# Mutating a nanobody against an Aquirufa response regulator

The target was a LytR/AlgR family response regulator transcription factor from Aquirufa.

Target sequence: MTVTIRKEQSCTLVIGDQTICIKDILRIEGEGNYSKFHMQDGSKIISCRTLKYFEPYLLERGFIRPSKSAIVNMNAIQAIDFNIHKSIRLVNQHQVTISRRQIKPLKDLFKAAAQQS

Starting nanobody, numbered sequentially along the chain: QVQLVESGGGLVQAGGSLRLSCAASGISLSDYLLAWYRQDPGKQRALVARINILRNTNYDDSVKGRFTISRDNAKNTVHLQMNSLKPEDTAVYYCNADGGFDRAEYWGQGTQVTVSS

Backbone model:
């Protein structure tokens, strides 16, 4: 299974025989040696690469890593709770837990982002 | 008591512009995913545009490039700038605020937009 990254156009990923636009990704779930892409349309795409493989490309393009098991598209975020739920709620109602190590870095990131006009 | 009140709808000729506004009382919109939906007779409400707590936006394909959603957290409002209007844009438009987790979802009463040919 070959994964190809295109930096210059549409910001796409090629996974097997599928080309996907990264803006259509809600989140990516790590499952052992595999990554499961949860798409906006409800479909799921499996990659033989781990989250660590995708992280450098996606973190530069509007994604965050709230835990070792998840990468999340910032565009898919409905709500964030750093205190009680320690979770991110996505527009499809799925909740992603924020690891203890990521609470402060994500608080700082989202504070800066919320202050932009 | 929480209220969302839409304004700015009306009758406009094709090619024209309208700016919808939604003002909230009883809640602070800053923590809410905000959206505009439209409803056609006999159909369910459909998402037109949304803007999350980080100001990331998503648009239905039919309005991309013509409509712009924005939020003003200081004035507790959300807006939809509607340019290059088409007769197909005729609908009742609803303001929506969704807080996720344990927070309630709120809807406005709707504002009619009518685009004549």
């Amino acid at each position: 299974m070959t994964v190809t990254i295109r930096k210059e156009q549409s910001c796409t990923l090629v996974i097997g025989d599928q080309t996907i636009c990264i803006k259509d990704i809600l989140r990516i779930e790590g499952e052992g040696n595999y990554s499961k892409f949860h798409m906006q349309d409800g479909s799921k795409i499996i990659s033989c690469r781990t989250l660590k493989y995708f992280e450098p490309y996606l973190l530069e393009r509007g994604f965050i890593r709230p835990s070792k098991s998840a990468i999340v598209n910032m565009n898919a975020i409905q709500a964030i709770d750093f205190n009680i739920h320690k979770s991110i709620r996505l527009v499809n109602q799925h909740q992603v837990t924020i690891s203890r190590r990521q609470i402060k870095p994500l608080k700082d990131l989202f504070k800066a982002a919320a202050q932009q006009s | 008591q929480v209220q969302l009140v839409e304004s700015g709808g009306g009758l406009v000729q094709a090619g024209g512009s309208l700016r919808l506004s939604c003002a909230a009382s009883g809640i602070s919109l800053s923590d809410y995913l905000l959206a505009w939906y439209r409803q056609d007779p006999g159909k369910q409400r459909a998402l037109v545009a949304r803007i999350n707590i980080l100001r990331n936006t998503n648009y239905d394909d039919s309005v991309k490039g013509r409509f712009t959603i924005s939020r003003d957290n200081a004035k507790n409002t959300v807006h939809l700038q509607m340019n290059s209007l088409k007769p197909e844009d005729t609908a009742v438009y609803y303001c929506n605020a969704d807080g996720g987790f344990d927070r309630a979802e709120y809807w406005g009463q709707g504002t009619q937009v009518t685009v004549s040919s």

All structures and outcomes described here came from a model's predictions, and none was measured in an experiment.

## L to F at position 54

Changing L to F at position 54, in the binder's CDR2 loop, was expected to enhance affinity. The leucine had rested against the target's M74 and F110. Phenylalanine kept both and also reached I77, I80 and L109, suggesting that its larger ring filled this hydrophobic patch more completely.

Elsewhere, binder N73 gained a hydrogen bond to the backbone of target A114, while binder N56 lost its bond to target N75. This mutant became the working design.

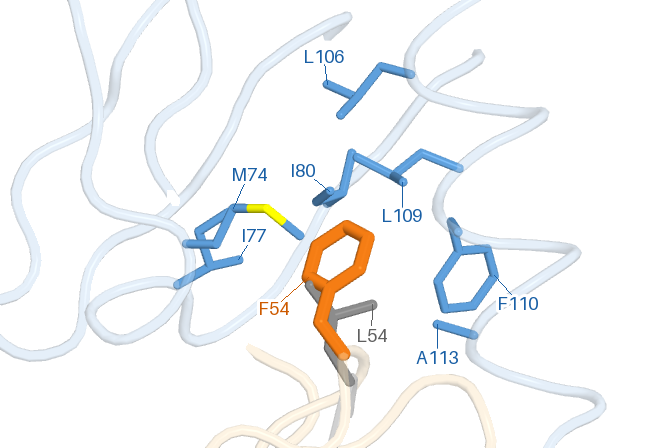
L to F at position 54, with the old side chain in gray, the new one in orange and target residues, including M74, I77, I80, L109 and F110, in blue. Only one of the repeated predictions is pictured each time, with dashes for its possible hydrogen bonds; the description keeps to bonds found in a majority of the models.

## D to T at position 98

With D to T at position 98, in CDR3, the nanobody was far less likely to bind, by the model. The aspartate had formed a hydrogen bond with target Q78, and the mutant could not be placed reliably on the target. Threonine, neutral and branched close to the backbone, may have been unable to reproduce that bond.

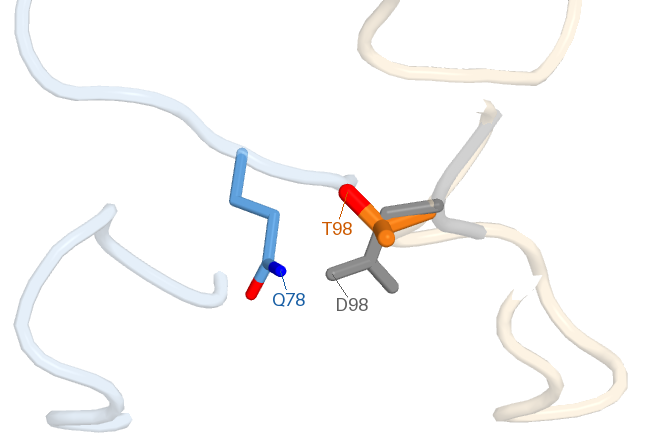
D to T at position 98, overlaid on the working design's pose beside target Q78.

## F to Y at position 101

The mutation of F to Y at position 101, also in CDR3, ranked far worse. Phenylalanine had nestled among the target's A79, I80, D81, H85, S87, I88, R89 and Q95, whereas the tyrosine mutant had no dependable binding orientation. Tyrosine adds only a hydroxyl, so the site may have been a poor match for a polar group at the ring's tip.

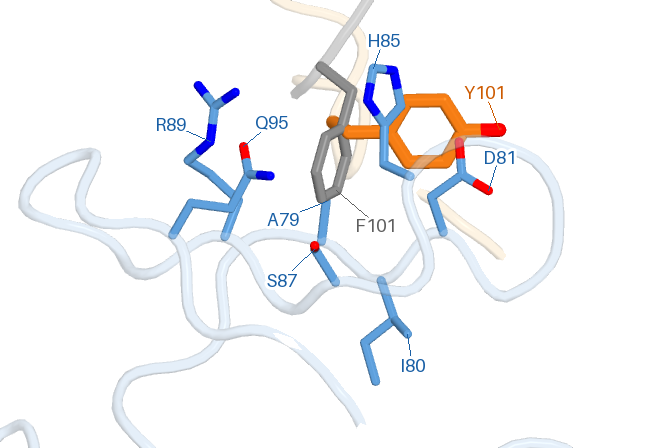
F to Y at position 101, overlaid on the earlier pose among target residues including A79, H85, S87 and R89.

## F to W at position 101

Swapping F to W at position 101 was computed to be unfavorable. Tryptophan touched the same target residues and added a hydrogen bond to Q95, but the neighboring binder residue D102 lost its bond to target H85. The bulkier ring may have nudged the loop out of place. The working design kept F101.

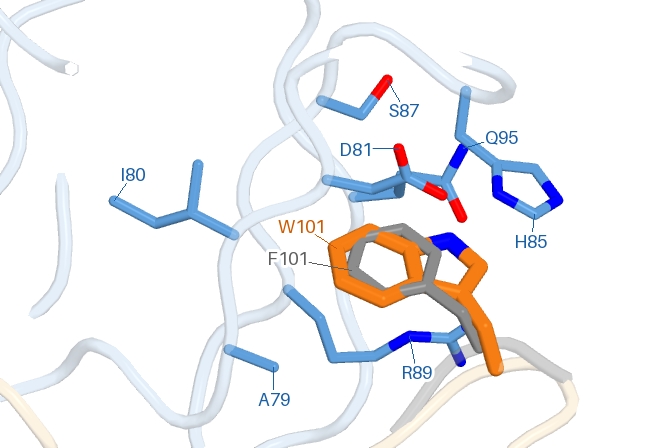
F to W at position 101, with nearby target residues including D81, H85 and Q95.

## R to L at position 55

In CDR2, R to L at position 55 was expected to reduce affinity sharply. Arginine had donated hydrogen bonds to the target backbone at A113 and Q116 and lain against Q116 and S117. Leucine, whose side chain cannot form such bonds, retained only the S117 contact.

Binder F54 also lost touch with target L109, and binder N73 traded its bond to the A114 backbone for one to S117. A polar side chain at position 55 seemed to help hold the target's C-terminal end.

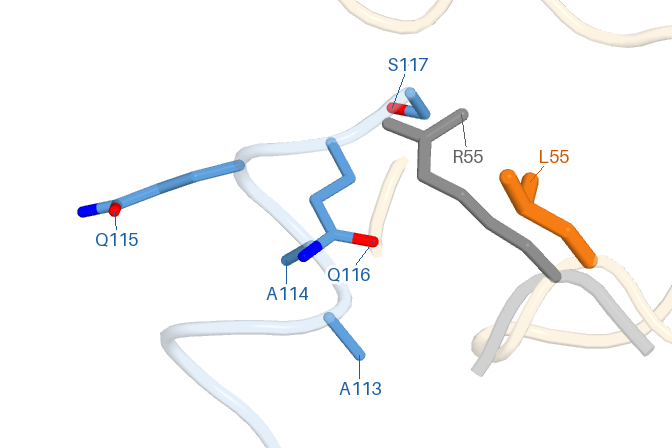
R to L at position 55, beside target residues A113 through S117.

## R to K at position 103

The mutant with R to K at position 103 ranked about the same as the working design. This CDR3 arginine had only grazed target A79 and I80, and lysine made no lasting contact, while binder F54 picked up target A113. Exchanging positive side chains here apparently mattered little, and R103 stayed.

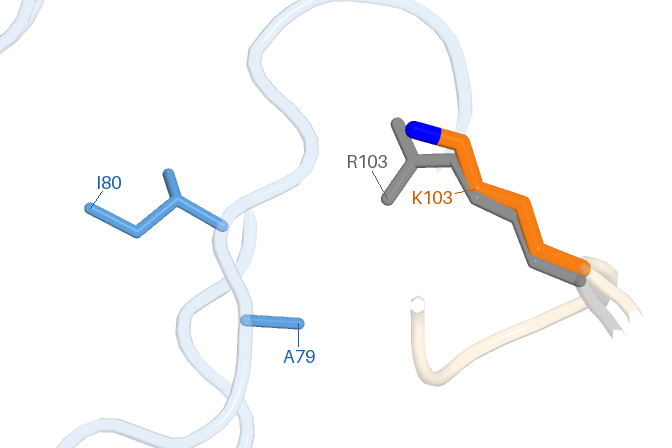
R to K at position 103, near target A79 and I80.

## L to E at position 33

By the model, L to E at position 33, in CDR1, made binding far less likely. Leucine had leaned on target Q78, and with glutamate no trustworthy complex emerged. One possible reason was the cost of partly burying a negative charge near binder D98, which also engaged Q78.

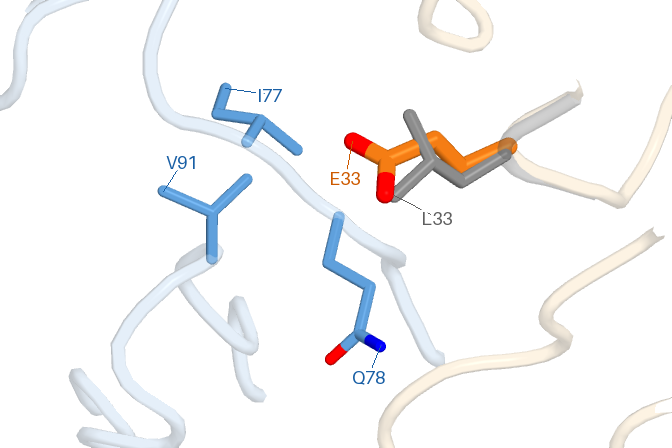
L to E at position 33, superimposed on the earlier pose with target I77, Q78 and V91.

## F to Q at position 101

Changing F to Q at position 101 was computed to be highly unfavorable. Without the ring that had spanned the surface around target A79, H85 and R89, the model could not settle on a binding mode. Flexible, polar glutamine probably could not stand in for a flat hydrophobic face.

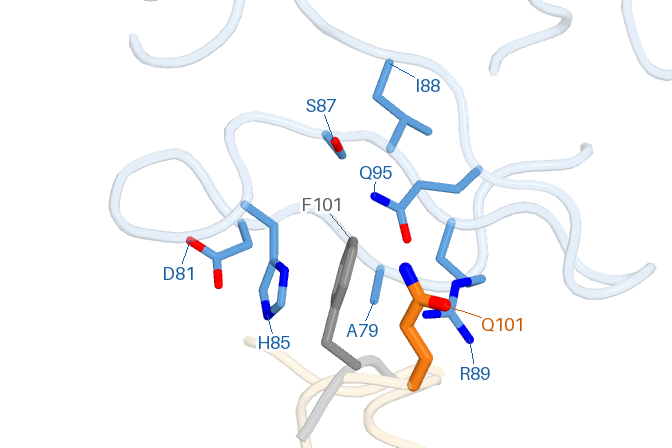
F to Q at position 101, superimposed on the earlier pose near target A79, H85, I88 and R89.

## F to V at position 101

The mutant carrying F to V at position 101 ranked far worse, and its position on the target was uncertain. Valine is hydrophobic but short and branched, so it probably lacked the reach to cover the surface that phenylalanine had occupied.

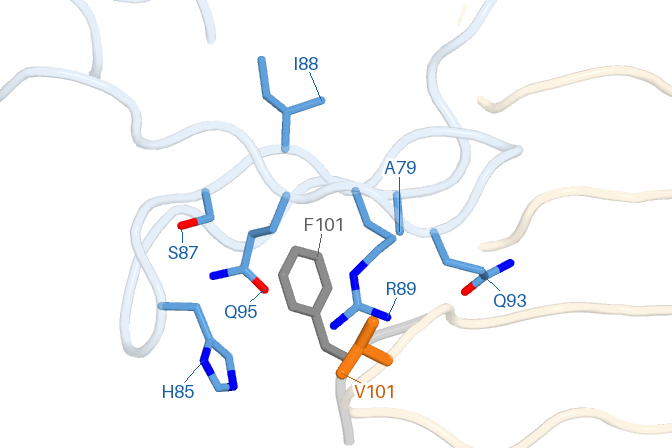
F to V at position 101, overlaid on the earlier pose near target A79, H85, R89 and Q95.

## F to N at position 101

A large loss of affinity was expected from F to N at position 101. Phenylalanine's broad contacts again gave way to an unreliable complex. Asparagine is both small and polar, and plausibly combined the drawbacks of valine and glutamine.

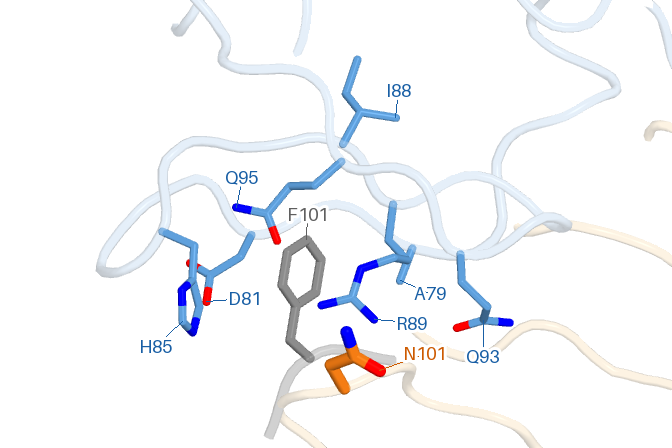
F to N at position 101, overlaid on the earlier pose near target D81, H85, I88 and R89.

## N to L at position 52

After N to L at position 52, in CDR2, the model judged binding much less likely. Asparagine had made hydrogen bonds to the target backbone at M74 and I77, and the leucine mutant found no convincing placement. Although similar in size, leucine would presumably have left those backbone groups without a polar partner.

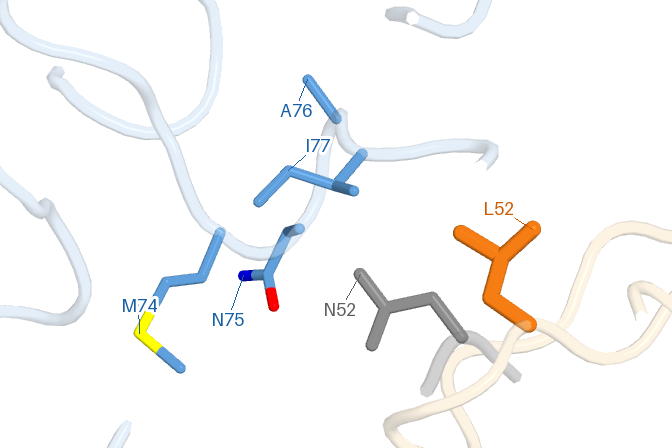
N to L at position 52, with target M74, N75, A76 and I77.

## N to L at position 56

Farther along CDR2, N to L at position 56 was expected to enhance affinity greatly. In the working design, this asparagine had touched target N75 without hydrogen bonding to it. Leucine kept that contact and added target M74, a good partner for a nonpolar side chain.

Binder R50 gained a hydrogen bond to the backbone of target N75, and the backbone of binder T57 also bonded to N75. Binder F54 reached target A113, although binder N73 lost its bond to target A114. Unlike N52, this asparagine had no bond to the target to sacrifice, and replacing it may have let the loop sit more snugly. The mutant became the working design, now carrying F54 and L56.

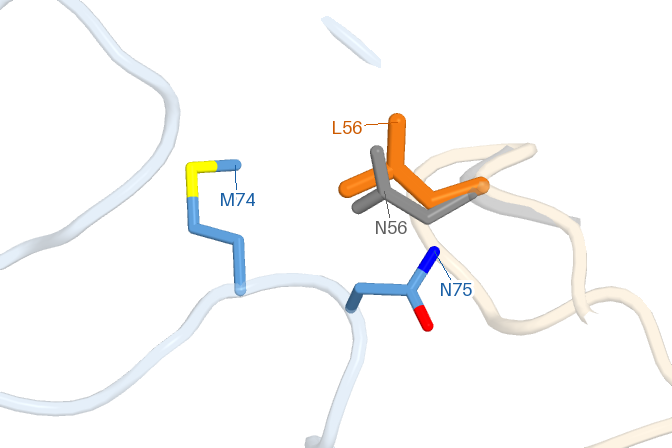
N to L at position 56, beside target M74 and N75.

## L to S at position 33, R to N at position 55 and A to G at position 104

Together, L to S at position 33, R to N at position 55 and A to G at position 104 were computed to be favorable. Serine preserved leucine's contact with target Q78 and added a hydrogen bond to its backbone. At position 55, arginine's bond to the backbone of target Q116 gave way to asparagine's bonds to S117 and the A113 backbone. Position 104, in CDR3, had no persistent target contact before or after.

The binder's framework residues R71 and N73 came to rest against target S117, while binder D102 ended up near the similarly charged target D81. The new hydrogen bonds may have helped, but none of these mutations was tested alone, so none could take individual credit. All three entered the working design.

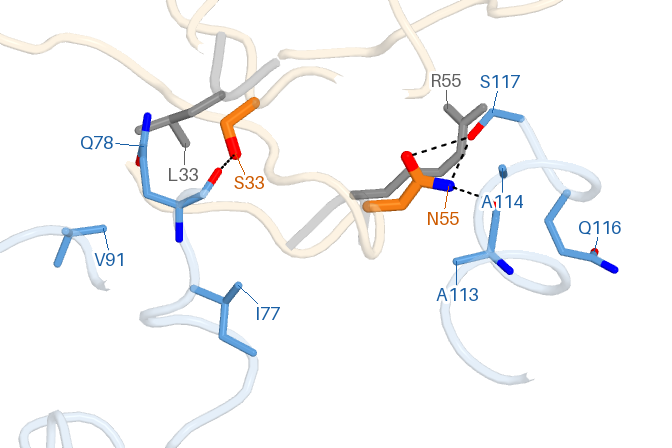
R to N at position 55 and L to S at position 33, with target residues including Q78, A113, Q116 and S117.

## G to W at position 100

Mutating G to W at position 100, in CDR3, ranked far worse. Glycine had only brushed target A79 and R89. Tryptophan lay against R89, but binder N55 lost its hydrogen bond to target S117. These contacts hardly explained so large a drop, and the loop may have needed glycine's small size or backbone freedom.

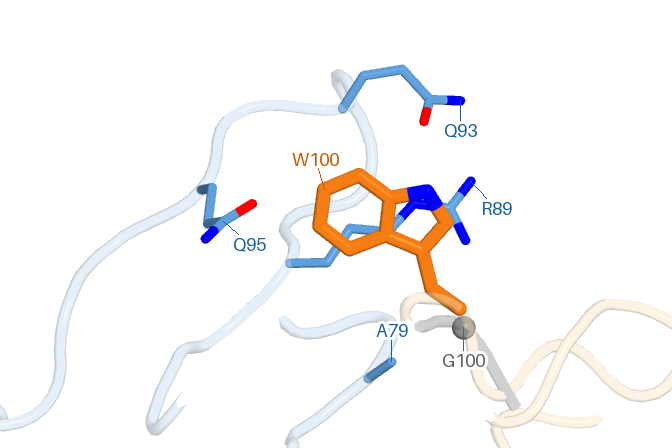
G to W at position 100, near target A79, R89, Q93 and Q95.

## F to W at position 101, revisited

On the updated working design, F to W at position 101 was computed to be roughly neutral. As before, tryptophan kept phenylalanine's contacts, bonded to target Q95 and cost binder D102 its bond to target H85. This time it also removed the close approach of D102 to target D81, and relief of that repulsion may have offset the loss. F101 was retained.

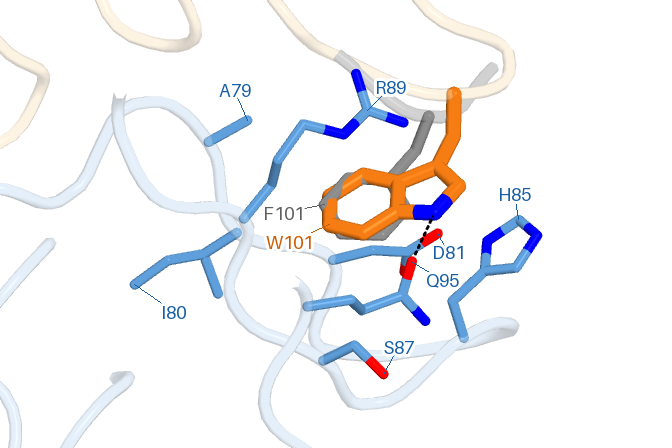
F to W at position 101, surrounded by target residues including D81, H85, R89 and Q95.

## F to L at position 101

The change of F to L at position 101 was expected to reduce affinity substantially. Of phenylalanine's target partners, leucine kept only H85, and binder D102 lost its hydrogen bond to that histidine. As with valine, hydrophobicity without a broad ring appeared insufficient.

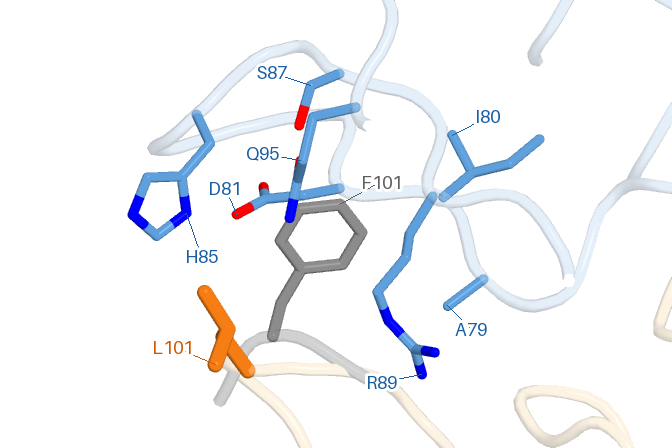
F to L at position 101, with target residues including A79, H85, S87 and R89.

## D to L at position 102

With D to L at position 102, in CDR3, the nanobody was less likely to bind, by the model. Leucine removed the negative charge near target D81 and still touched target H85, but could not replace aspartate's hydrogen bond to it. That bond seemed to be worth more here than the repulsion cost.

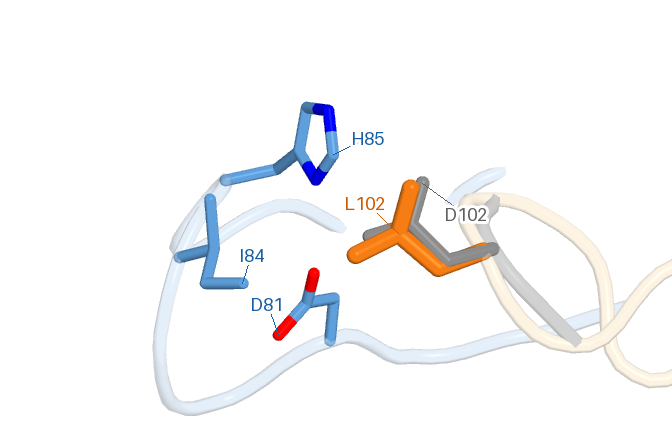
D to L at position 102, beside target D81, I84 and H85.

## G to Q at position 99, G to D at position 100 and F to Y at position 101

A CDR3 mutant combining G to Q at position 99, G to D at position 100 and F to Y at position 101 ranked far worse. Like the glycines, Q99 and D100 only skimmed the target around A79 and R89. Tyrosine hydrogen bonded to the side chain and backbone of target S87, but its packing shrank to H85 alone.

Binder D98 gained a salt bridge with target R89, and binder D102 was no longer close to target D81. However, the bonds from binder D102 to target H85 and from binder R103 to the target's I80 backbone disappeared. The result was consistent with the earlier tyrosine mutant, though replacing either glycine could also have contributed. The working design was unchanged.

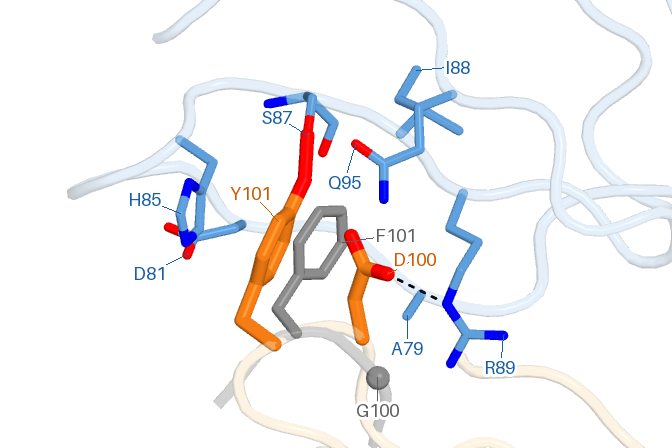
F to Y at position 101 and G to D at position 100, with target residues including A79, H85, S87 and R89.

## The final design

The best design combined L to S at position 33, L to F at position 54, R to N at position 55, N to L at position 56 and A to G at position 104. It ranked far better than the starting nanobody, and its interface was predicted with confidence.

Final sequence: QVQLVESGGGLVQAGGSLRLSCAASGISLSDYSLAWYRQDPGKQRALVARINIFNLTNYDDSVKGRFTISRDNAKNTVHLQMNSLKPEDTAVYYCNADGGFDRGEYWGQGTQVTVSS

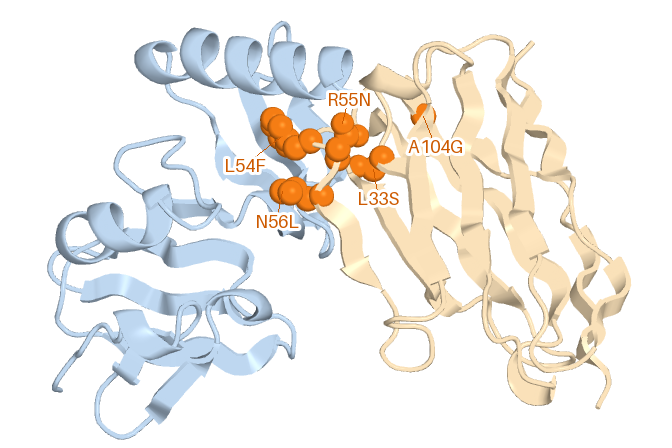
The whole final complex, with the target in pale blue, the binder in pale orange and side chains that differ from the start as orange spheres.

## What this target wants from a binder

The predictions favored hydrophobic anchors in both CDR2 and CDR3. In CDR2, binder I53, F54 and L56 covered the patch formed by target M74, I77, I80, L109 and F110, with gains from an aromatic ring at 54 and a nonpolar side chain at 56. In CDR3, position 101 called for phenylalanine against the surface around target A79, H85 and R89. Tryptophan at best matched it, while tyrosine and the aliphatic and amide replacements fared far worse.

Around these anchors, the model preferred hydrogen bonding side chains: binder N52 for the target backbone at M74 and I77, binder D98 for target Q78, and binder D102 for target H85. A polar residue at 55 suited the target's C-terminal end, and position 33 accommodated leucine or, alongside other mutations, serine.

The predictions argued against leucine at 52, 55 or 102, threonine at 98, a negative charge at 33 and a bulky residue at 100. They also gave no net reward for new polar contacts in CDR3 that came at the expense of the loop's existing fit.